# Fitting a nanobody to a Phaeobacter racemase family protein

A histidine at the end of a helix is the landmark of this site on an aspartate/glutamate racemase family protein from Phaeobacter inhibens. Around it lie loops and a short stretch of strand.

Target sequence: MTLSRPTRRVAGILGGMGPEATILLQQRLLQTVAARDDADHLPLLIDMNPHVPSRIAHLIEGGGANPGPTLAEMAGRLVGAGATALAMPCNTAHHYAPFITEASAVPLLNMVDLSLDVAARHLLRGSKVGILASPAVKLAGVFDAPLNVTGLSALWPKNTNRMLDAIKMVKATGPVPEAREILSKAAEDLCRNGADLLIVACSEFSLMAGDLNASVPIIDTVDVLAAAIHDHIKNEAS

Starting nanobody (VHH): DVQLQASGGGSVQAGGSLRLSCVASQNIFSKSSAGWYRQVPGSQRERVALIANRGTEYAGSVEGRFTISRDNAKNSIYLQMNNLKPEDSAVYYCRAFYRFYYWGQGTQVTVSS

This is the structural model for those sequences.
């Protein structure tokens, strides 16, 4: 009987969209492991590329360069360096997921699809999920297909300017009390309007979501992605 | 620190009934998706009943025979099991999901033919 070389599982992260979200994912990944030594931690390859063309400029405004080819190049680099699965901590960027999956021999752990699968396991068909996100996430349409597949429907925050204000505050000064209050009010309004579960789908909101006190379950797309990366690396049976 | 405590298991002849109870140490069920699961040795846990905001859902093998309910004032969920069959014999677990999964310890149900 011949010896086979073990294949180590390594997650490749398409990062820089923004850099803060990429750092947040790494922090959440540390939290998935009760490490006794460095070797217990999850091996990662990280392409921190803040020069990926703006998703908003291309998708919403219409004049910007297509991020897709850059994302395909990043996927190729990560796979060539040994990544066994790809991950992208940016909800809006999943609009361009086909560029990644077509360029890659390894799976993309799609945080949007995975999050709706988690939600569906805890809800009945026809339930409503309240999505705490920037207006760009809604306009990008990245939740449309997984909502249809799972039989769920979405509720979105009605006051889009307040959501953008909270994002700007967190980017400028971190999760200040005013930004936390805006997020809490949006969560309350979604629940009052019939949300059966809340999804946090914006990394700026993820920094504040631990403080939310809602009358329905809460999931965060970054946490779902971190759990999927953990399972890919630790569960060698595929 | 939320603890779930399941009880009400036991032995019963086929065709009989049992009622399982699950009590939470804190008010968690009012804001959770909750359910009952069962496990036969050597198999994975399977969900038999779910209770969520909009109602309930059952595994096909128990639909019409089992009823899940929730009493938020008592921090409890229940599983009423009627017309029990030998294949219903298993360890039954309750679960709540809010931000994390909370599991009760199992309670044994044994149905003799």
């Amino acid at each position: 009987m011949t010896l086979s070389r073990p294949t180590r599982r390594v997650a490749g992260i398409l990062g820089g969209m923004g850099p803060e979200a990429t750092i947040l994912l790494q922090q959440r990944l540390l939290q998935t492991v009760a490490a006794r030594d460095d070797a217990d931690h999850l091996p990662l390859l990280i392409d921190m590329n803040p020069h990926v063309p703006s998703r908003i400029a291309h998708l919403i405004e219409g004049g910007g360069a297509n991020p897709g080819p850059t994302l395909a190049e990043m996927a190729g680099r990560l796979v060539g360096a040994g990544a066994t699965a790809l991950a992208m901590p940016c909800n809006t960027a999943h609009h361009y997921a086909p560029f990644i999956t077509e360029a890659s021999a390894v799976p993309l752990l799609n945080m949007v699809d995975l999050s709706l699968d988690v939600a569906a396991r805890h809800l009945l068909r026809g339930s409503k999920v309240g999505i705490l996100a920037s207006p760009a996430v809604k306009l990008a349409g990245v939740f449309d297909a997984p909502l249809n597949v799972t039989g769920l429907s979405a509720l979105w925050p009605k006051n889009t300017n307040r959501m953008l204000d909270a994002i700007k505050m967190v980017k400028a000064t971190g999760p200040v009390p005013e930004a936390r209050e805006i997020l809490s009010k949006a969560a309350e309004d979604l629940c009052r309007n019939g949300a059966d579960l809340l999804i946090v789908a914006c990394s700026e909101f993820s920094l504040m979501a631990g403080d939310l006190n809602a009358s329905v379950p809460i999931i965060d797309t970054v946490d779902v992605l971190a759990a999927a990366i953990h399972d890919h690396i630790k569960n060698e049976a595929s | 620190d939320v603890q779930l405590q399941a009880s009400g298991g036991g032995s019963v002849q086929a065709g009989g009934s049992l009622r399982l109870s699950c009590v939470a140490s804190q008010n968690i069920f009012s804001k959770s998706s909750a359910g009952w699961y069962r496990q036969v040795p050597g198999s994975q846990r399977e969900r038999v009943a779910l209770i969520a905001n909009r109602g309930t859902e059952y595994a096909g093998s128990v639909e019409g025979r089992f009823t899940i309910s929730r009493d938020n004032a008592k921090n409890s969920i229940y599983l009423q099991m009627n017309n029990l069959k030998p294949e219903d014999s298993a360890v039954y677990y309750c679960r709540a999901f809010y931000r994390f999964y909370y599991w009760g310890q199992g309670t044994q149900v044994t149905v003799s033919s």

Every structure and effect on binding described here comes from computation, with no experiment behind it. Numbering is sequential along each chain rather than by an antibody scheme.

Initially, binder S33, R95, F97 and Y101 surround that histidine, target H122. Each variant modifies the baseline, the best design so far, and all substitutions are in the binder.

## K31->M, L50->Y, N53->R

In CDR1, K31 rests on target S215. In CDR2, L50 grazes target R121 through L124, and N53 hydrogen-bonds to target D196. What do methionine, tyrosine and arginine do here?

Prediction: The modelled interface deteriorates sharply. M31 keeps the S215 contact, Y50 bonds to the target's L123 backbone, and R53 forms a salt bridge with D196. These plausible contacts do not explain the loss.

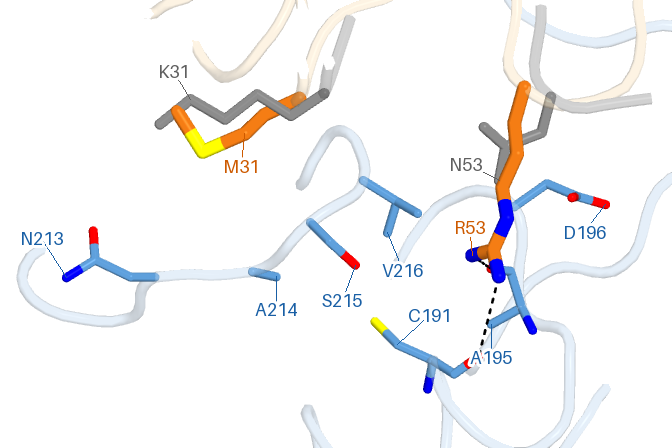
N53->R and K31->M near target D196 and S215, with old side chains gray, new ones orange and target residues blue. Only one of the repeated predictions is pictured each time, with dashes for its possible hydrogen bonds; the text counts only contacts that most of the models share.

## N53->K

What if lysine alone replaces N53, which bonds to target D196?

Prediction: Predicted binding is stronger, and this becomes the baseline. K53 lies against D196 and bonds to the backbone of target A195. A flexible, positive side chain probably suits the nearby acid.

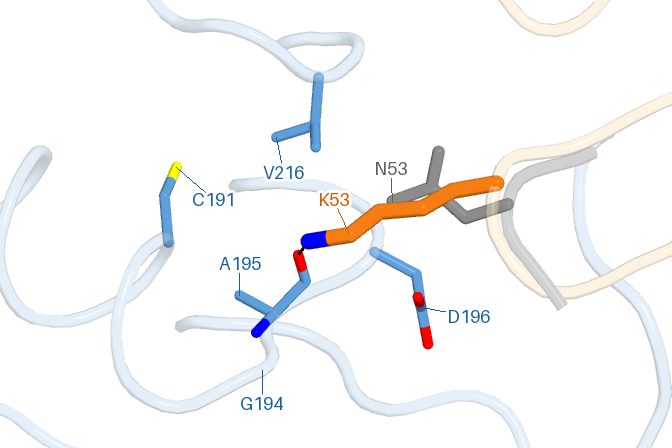
N53->K beside target A195 and D196.

## K31->G, G55->S, Y98->D

K31 contacts target N213 and S215, and CDR2's G55 skims target L124. In CDR3, Y98 lies along target A214, V216 and P217, pairing backbones with I218. How do glycine, serine and aspartate fare?

Prediction: The set is predicted to be very damaging, leaving no reliable placement for the nanobody. Losing the tyrosine ring from a largely nonpolar surface is one likely cause.

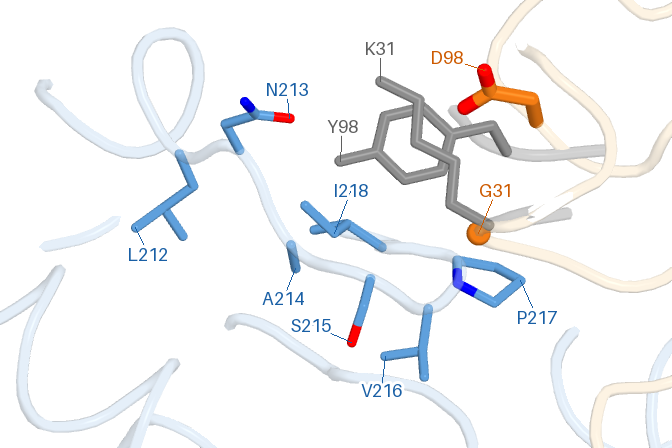
Y98->D and K31->G overlaid on the earlier pose, near target N213 through I218.

## F97->S

CDR3's F97 nestles against target H122, P217 and I219. What happens with serine?

Prediction: Predicted binding is far weaker, and no dependable pose emerges. A small hydroxyl side chain presumably cannot replace the ring's packing.

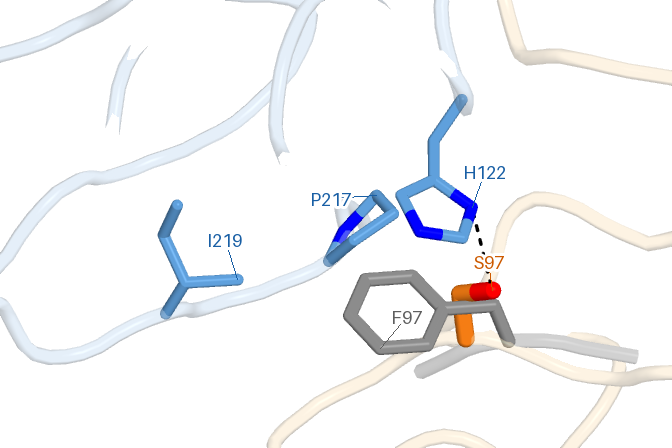
F97->S with target H122, P217 and I219.

## K53->H, R54->Y, T56->F

Within CDR2, K53 and R54 both meet target D196, the latter through a salt bridge, while T56 brushes target L124. What follows if all three become aromatic?

Prediction: The modelled interface deteriorates greatly, and its geometry becomes uncertain. Removing positive charge near D196 may contribute, as may the added bulk.

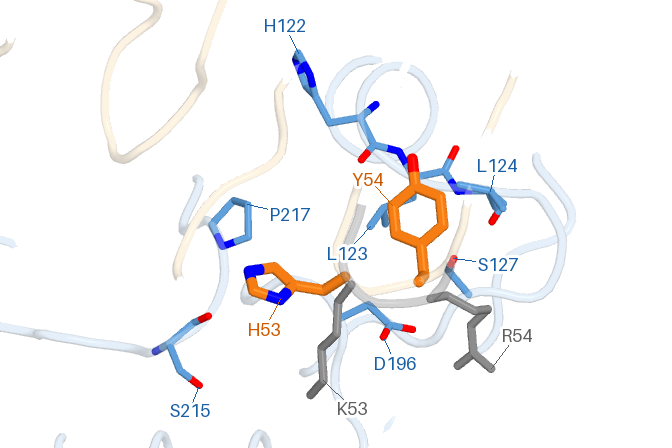
R54->Y and K53->H overlaid on the earlier pose, near target S127 and D196.

## L50->Q, K53->F, Y101->T

L50 lightly touches target R121 through L124, K53 contacts target A195 and D196, and CDR3's Y101 bonds to target H122. How do glutamine, phenylalanine and threonine compare?

Prediction: Much weaker binding is predicted. Q50 remains peripheral, F53 moves onto target V216 and P217, and T101 makes no lasting contact. Binder Y98 also loses its packing against target A214. No single substitution can be blamed.

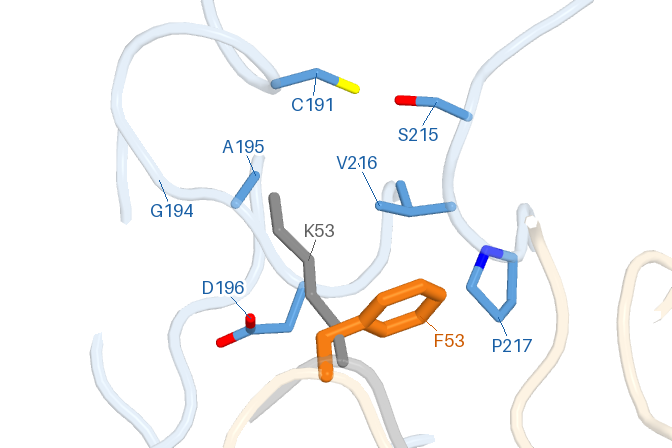
K53->F among target D196, V216 and P217.

## L50->E, R54->G, T56->M

L50 and T56 only graze target L124, whereas R54 lies against target S127 and pairs with D196. What comes of glutamate at 50, glycine at 54 and methionine at 56?

Prediction: Together they are predicted to be severely damaging, with no trustworthy pose. Deleting the salt bridge while adding negative charge probably suits this patch poorly.

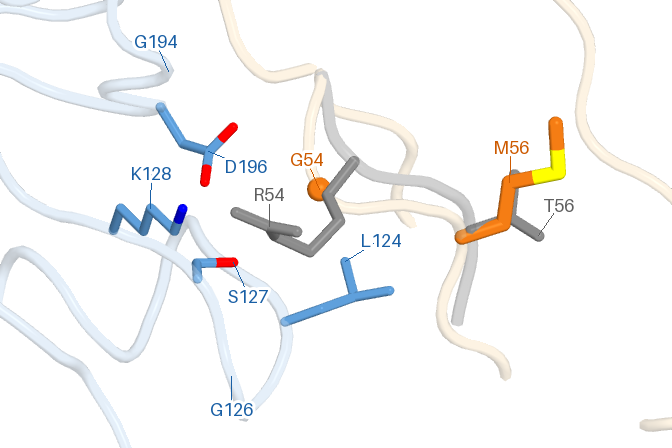
R54->G and T56->M overlaid on the earlier pose, near target L124, S127 and D196.

## S32->D, S33->R, Y101->E

CDR1's S32 skims target P217, while S33 and Y101 both hydrogen-bond to target H122. What if all three carry charges?

Prediction: Predicted binding is much weaker, and the docking is unresolved. Arginine may be too large for the space serine occupies beside H122, though the acids could also matter.

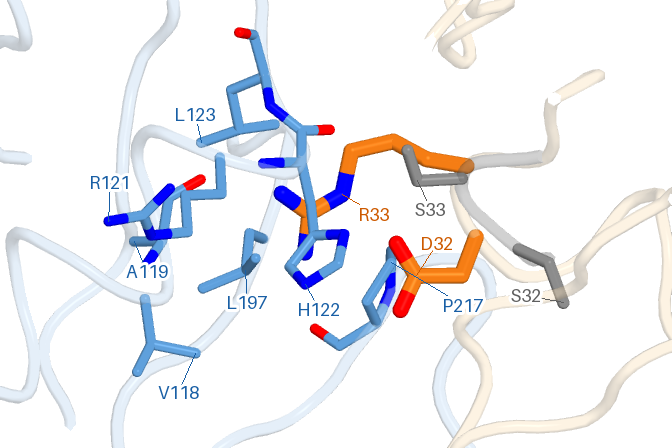
S33->R and S32->D overlaid on the earlier pose, near target H122 and P217.

## S32->A, A34->S, K53->I

S32 brushes target P217, nearby A34 has no steady partner, and K53 contacts target A195 and D196. What do alanine, serine and isoleucine bring?

Prediction: The modelled interface improves, and all three enter the baseline. I53 settles on target V216 and P217, while A32 and S34 gain no contacts. Nonpolar packing may help, but F53 reaches the same pair in a losing variant, so CDR1 shape could also contribute.

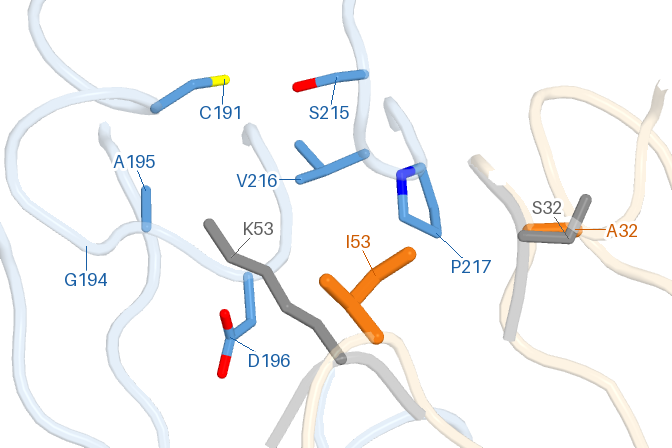
K53->I and S32->A near target D196, V216 and P217.

## T56->Y, Y98->S, R99->D

T56 grazes target L124, Y98 covers target A214, V216 and P217, and CDR3's R99 bonds to the target backbone at A209 and L212. How do tyrosine, serine and aspartate perform?

Prediction: The combination is predicted to be highly damaging and yields no credible pose. Serine likely forfeits the ring's packing, and aspartate cannot donate arginine's hydrogen bonds to backbone carbonyls.

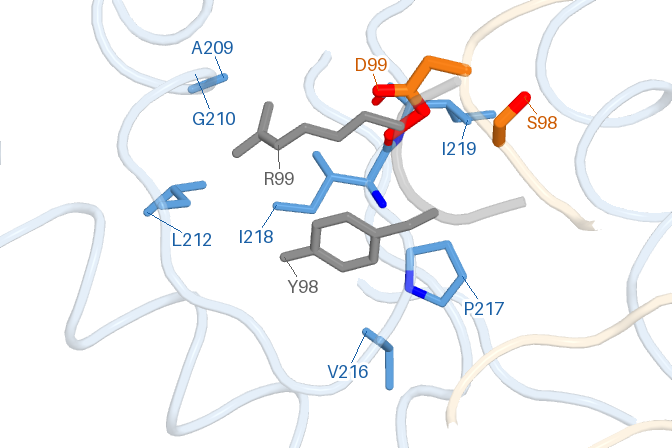
R99->D and Y98->S near target A209, L212 and P217.

## A32->S, S33->N, I53->P

A32 skims target P217, S33 fits against target H122, and I53 covers target V216 and P217. What about serine, asparagine and proline?

Prediction: The modelled interface deteriorates markedly. N33 keeps the bond to H122's backbone but shifts its packing to P217, and P53 scarcely reaches target S215. The lost packing may outweigh gains elsewhere, including a salt bridge from binder E57 to target R125.

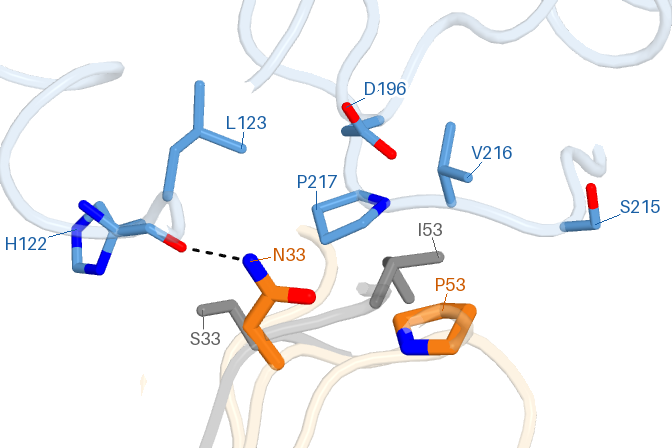
S33->N and I53->P near target H122, S215 and P217.

## A52->I, I53->K, Y101->P

CDR2's A52 lightly touches target H122 through L124, I53 rests on target V216 and P217, and Y101 bonds to H122. What results from isoleucine, lysine and proline?

Prediction: The trio is predicted to be advantageous and becomes the baseline. I52 presses against target L124 and D196, K53 bonds to target S215, and binder R54 gains a bond to target S127. Fuller CDR2 contact plausibly makes up for P101 leaving H122.

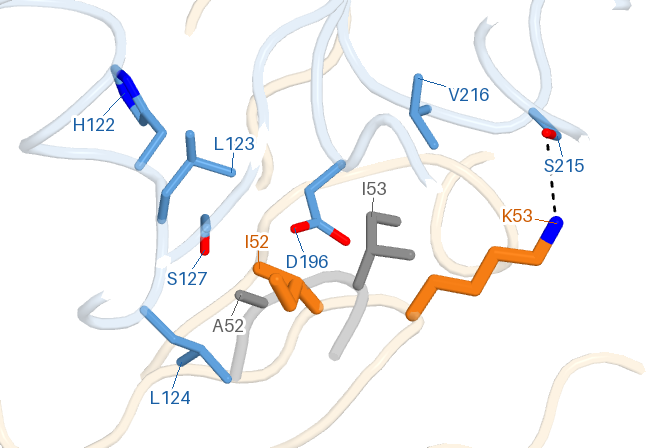
A52->I and I53->K near target L124, D196 and S215.

## I52->R, R54->M, R99->L

I52 contacts target L124 and D196, R54 bonds to target S127 and D196, and R99 holds the target backbone at A209 and L212. What if 52 gains an arginine while the others turn nonpolar?

Prediction: Far weaker binding is predicted, without a settled pose. Methionine and leucine cannot reproduce the arginines' polar bonds, a likely cost, and R52 may crowd its neighbours.

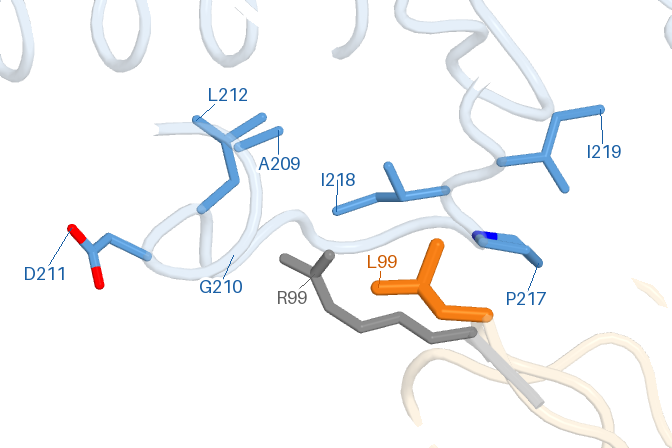
R99->L overlaid on the earlier pose, near target A209, G210 and L212.

## R95->I

CDR3's R95 leans on target H122 and hydrogen-bonds to it. How does isoleucine fare?

Prediction: This lone substitution is predicted to be severely damaging, leaving the binder's placement unclear. The shorter, nonpolar side chain probably lacks both the reach and the hydrogen bonding needed there.

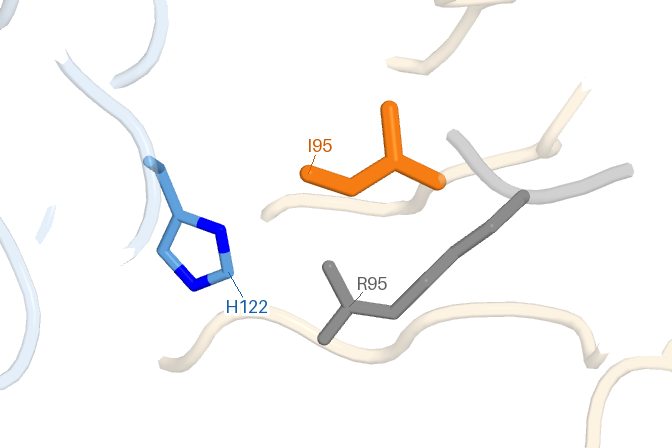
R95->I beside target H122.

## I52->G

I52 sits against target L124 and D196. What does glycine do?

Prediction: Predicted binding is weaker, so the baseline stands. G52 hardly reaches L124, and binder K53 swaps target S215 for the backbone of target C191. This suggests that isoleucine's bulk fills useful space.

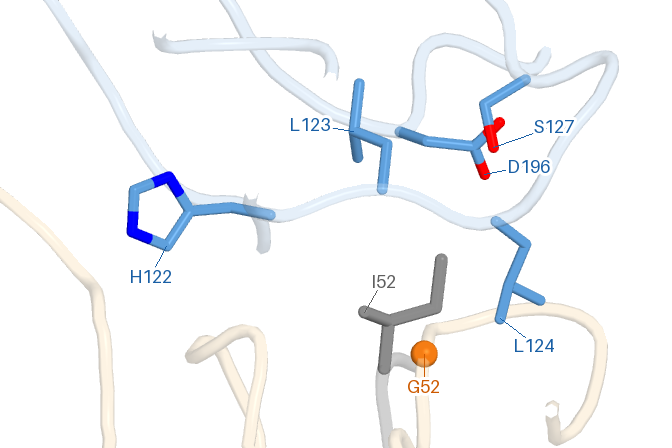
I52->G near target L124 and D196.

## What does this target want from a binder?

The best design carries S32->A, A34->S, A52->I, N53->K and Y101->P. Its interface is modelled with confidence, and predicted binding is far stronger than at the start.

Final sequence: DVQLQASGGGSVQAGGSLRLSCVASQNIFSKASSGWYRQVPGSQRERVALIIKRGTEYAGSVEGRFTISRDNAKNSIYLQMNNLKPEDSAVYYCRAFYRFPYWGQGTQVTVSS

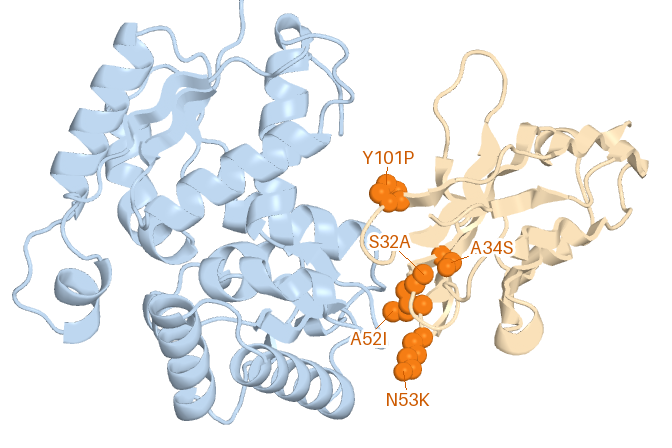
The final complex, with the target pale blue, the binder pale orange and side chains that differ from the start as orange spheres.

The predictions favor an aromatic ring at binder position 97 and a long hydrogen-bond donor at 95, both against target H122, plus nonpolar bulk at 52 against target L124. Single substitutions support all three.

Combined variants suggest, less directly, keeping the binder's small S33 beside H122, aromatic Y98 along target A214 through I218, R99 on the target backbone, and positive R54 at target D196. Binder position 53 accommodates lysine or isoleucine depending on context, and Y101 can be given up alongside suitable CDR2 substitutions.

The predictions disfavor shrinking F97 or Y98, removing the arginines at 54, 95 or 99, and adding acidic side chains, although acids appear only in combined variants. Extra contacts alone do not ensure a better modelled interface.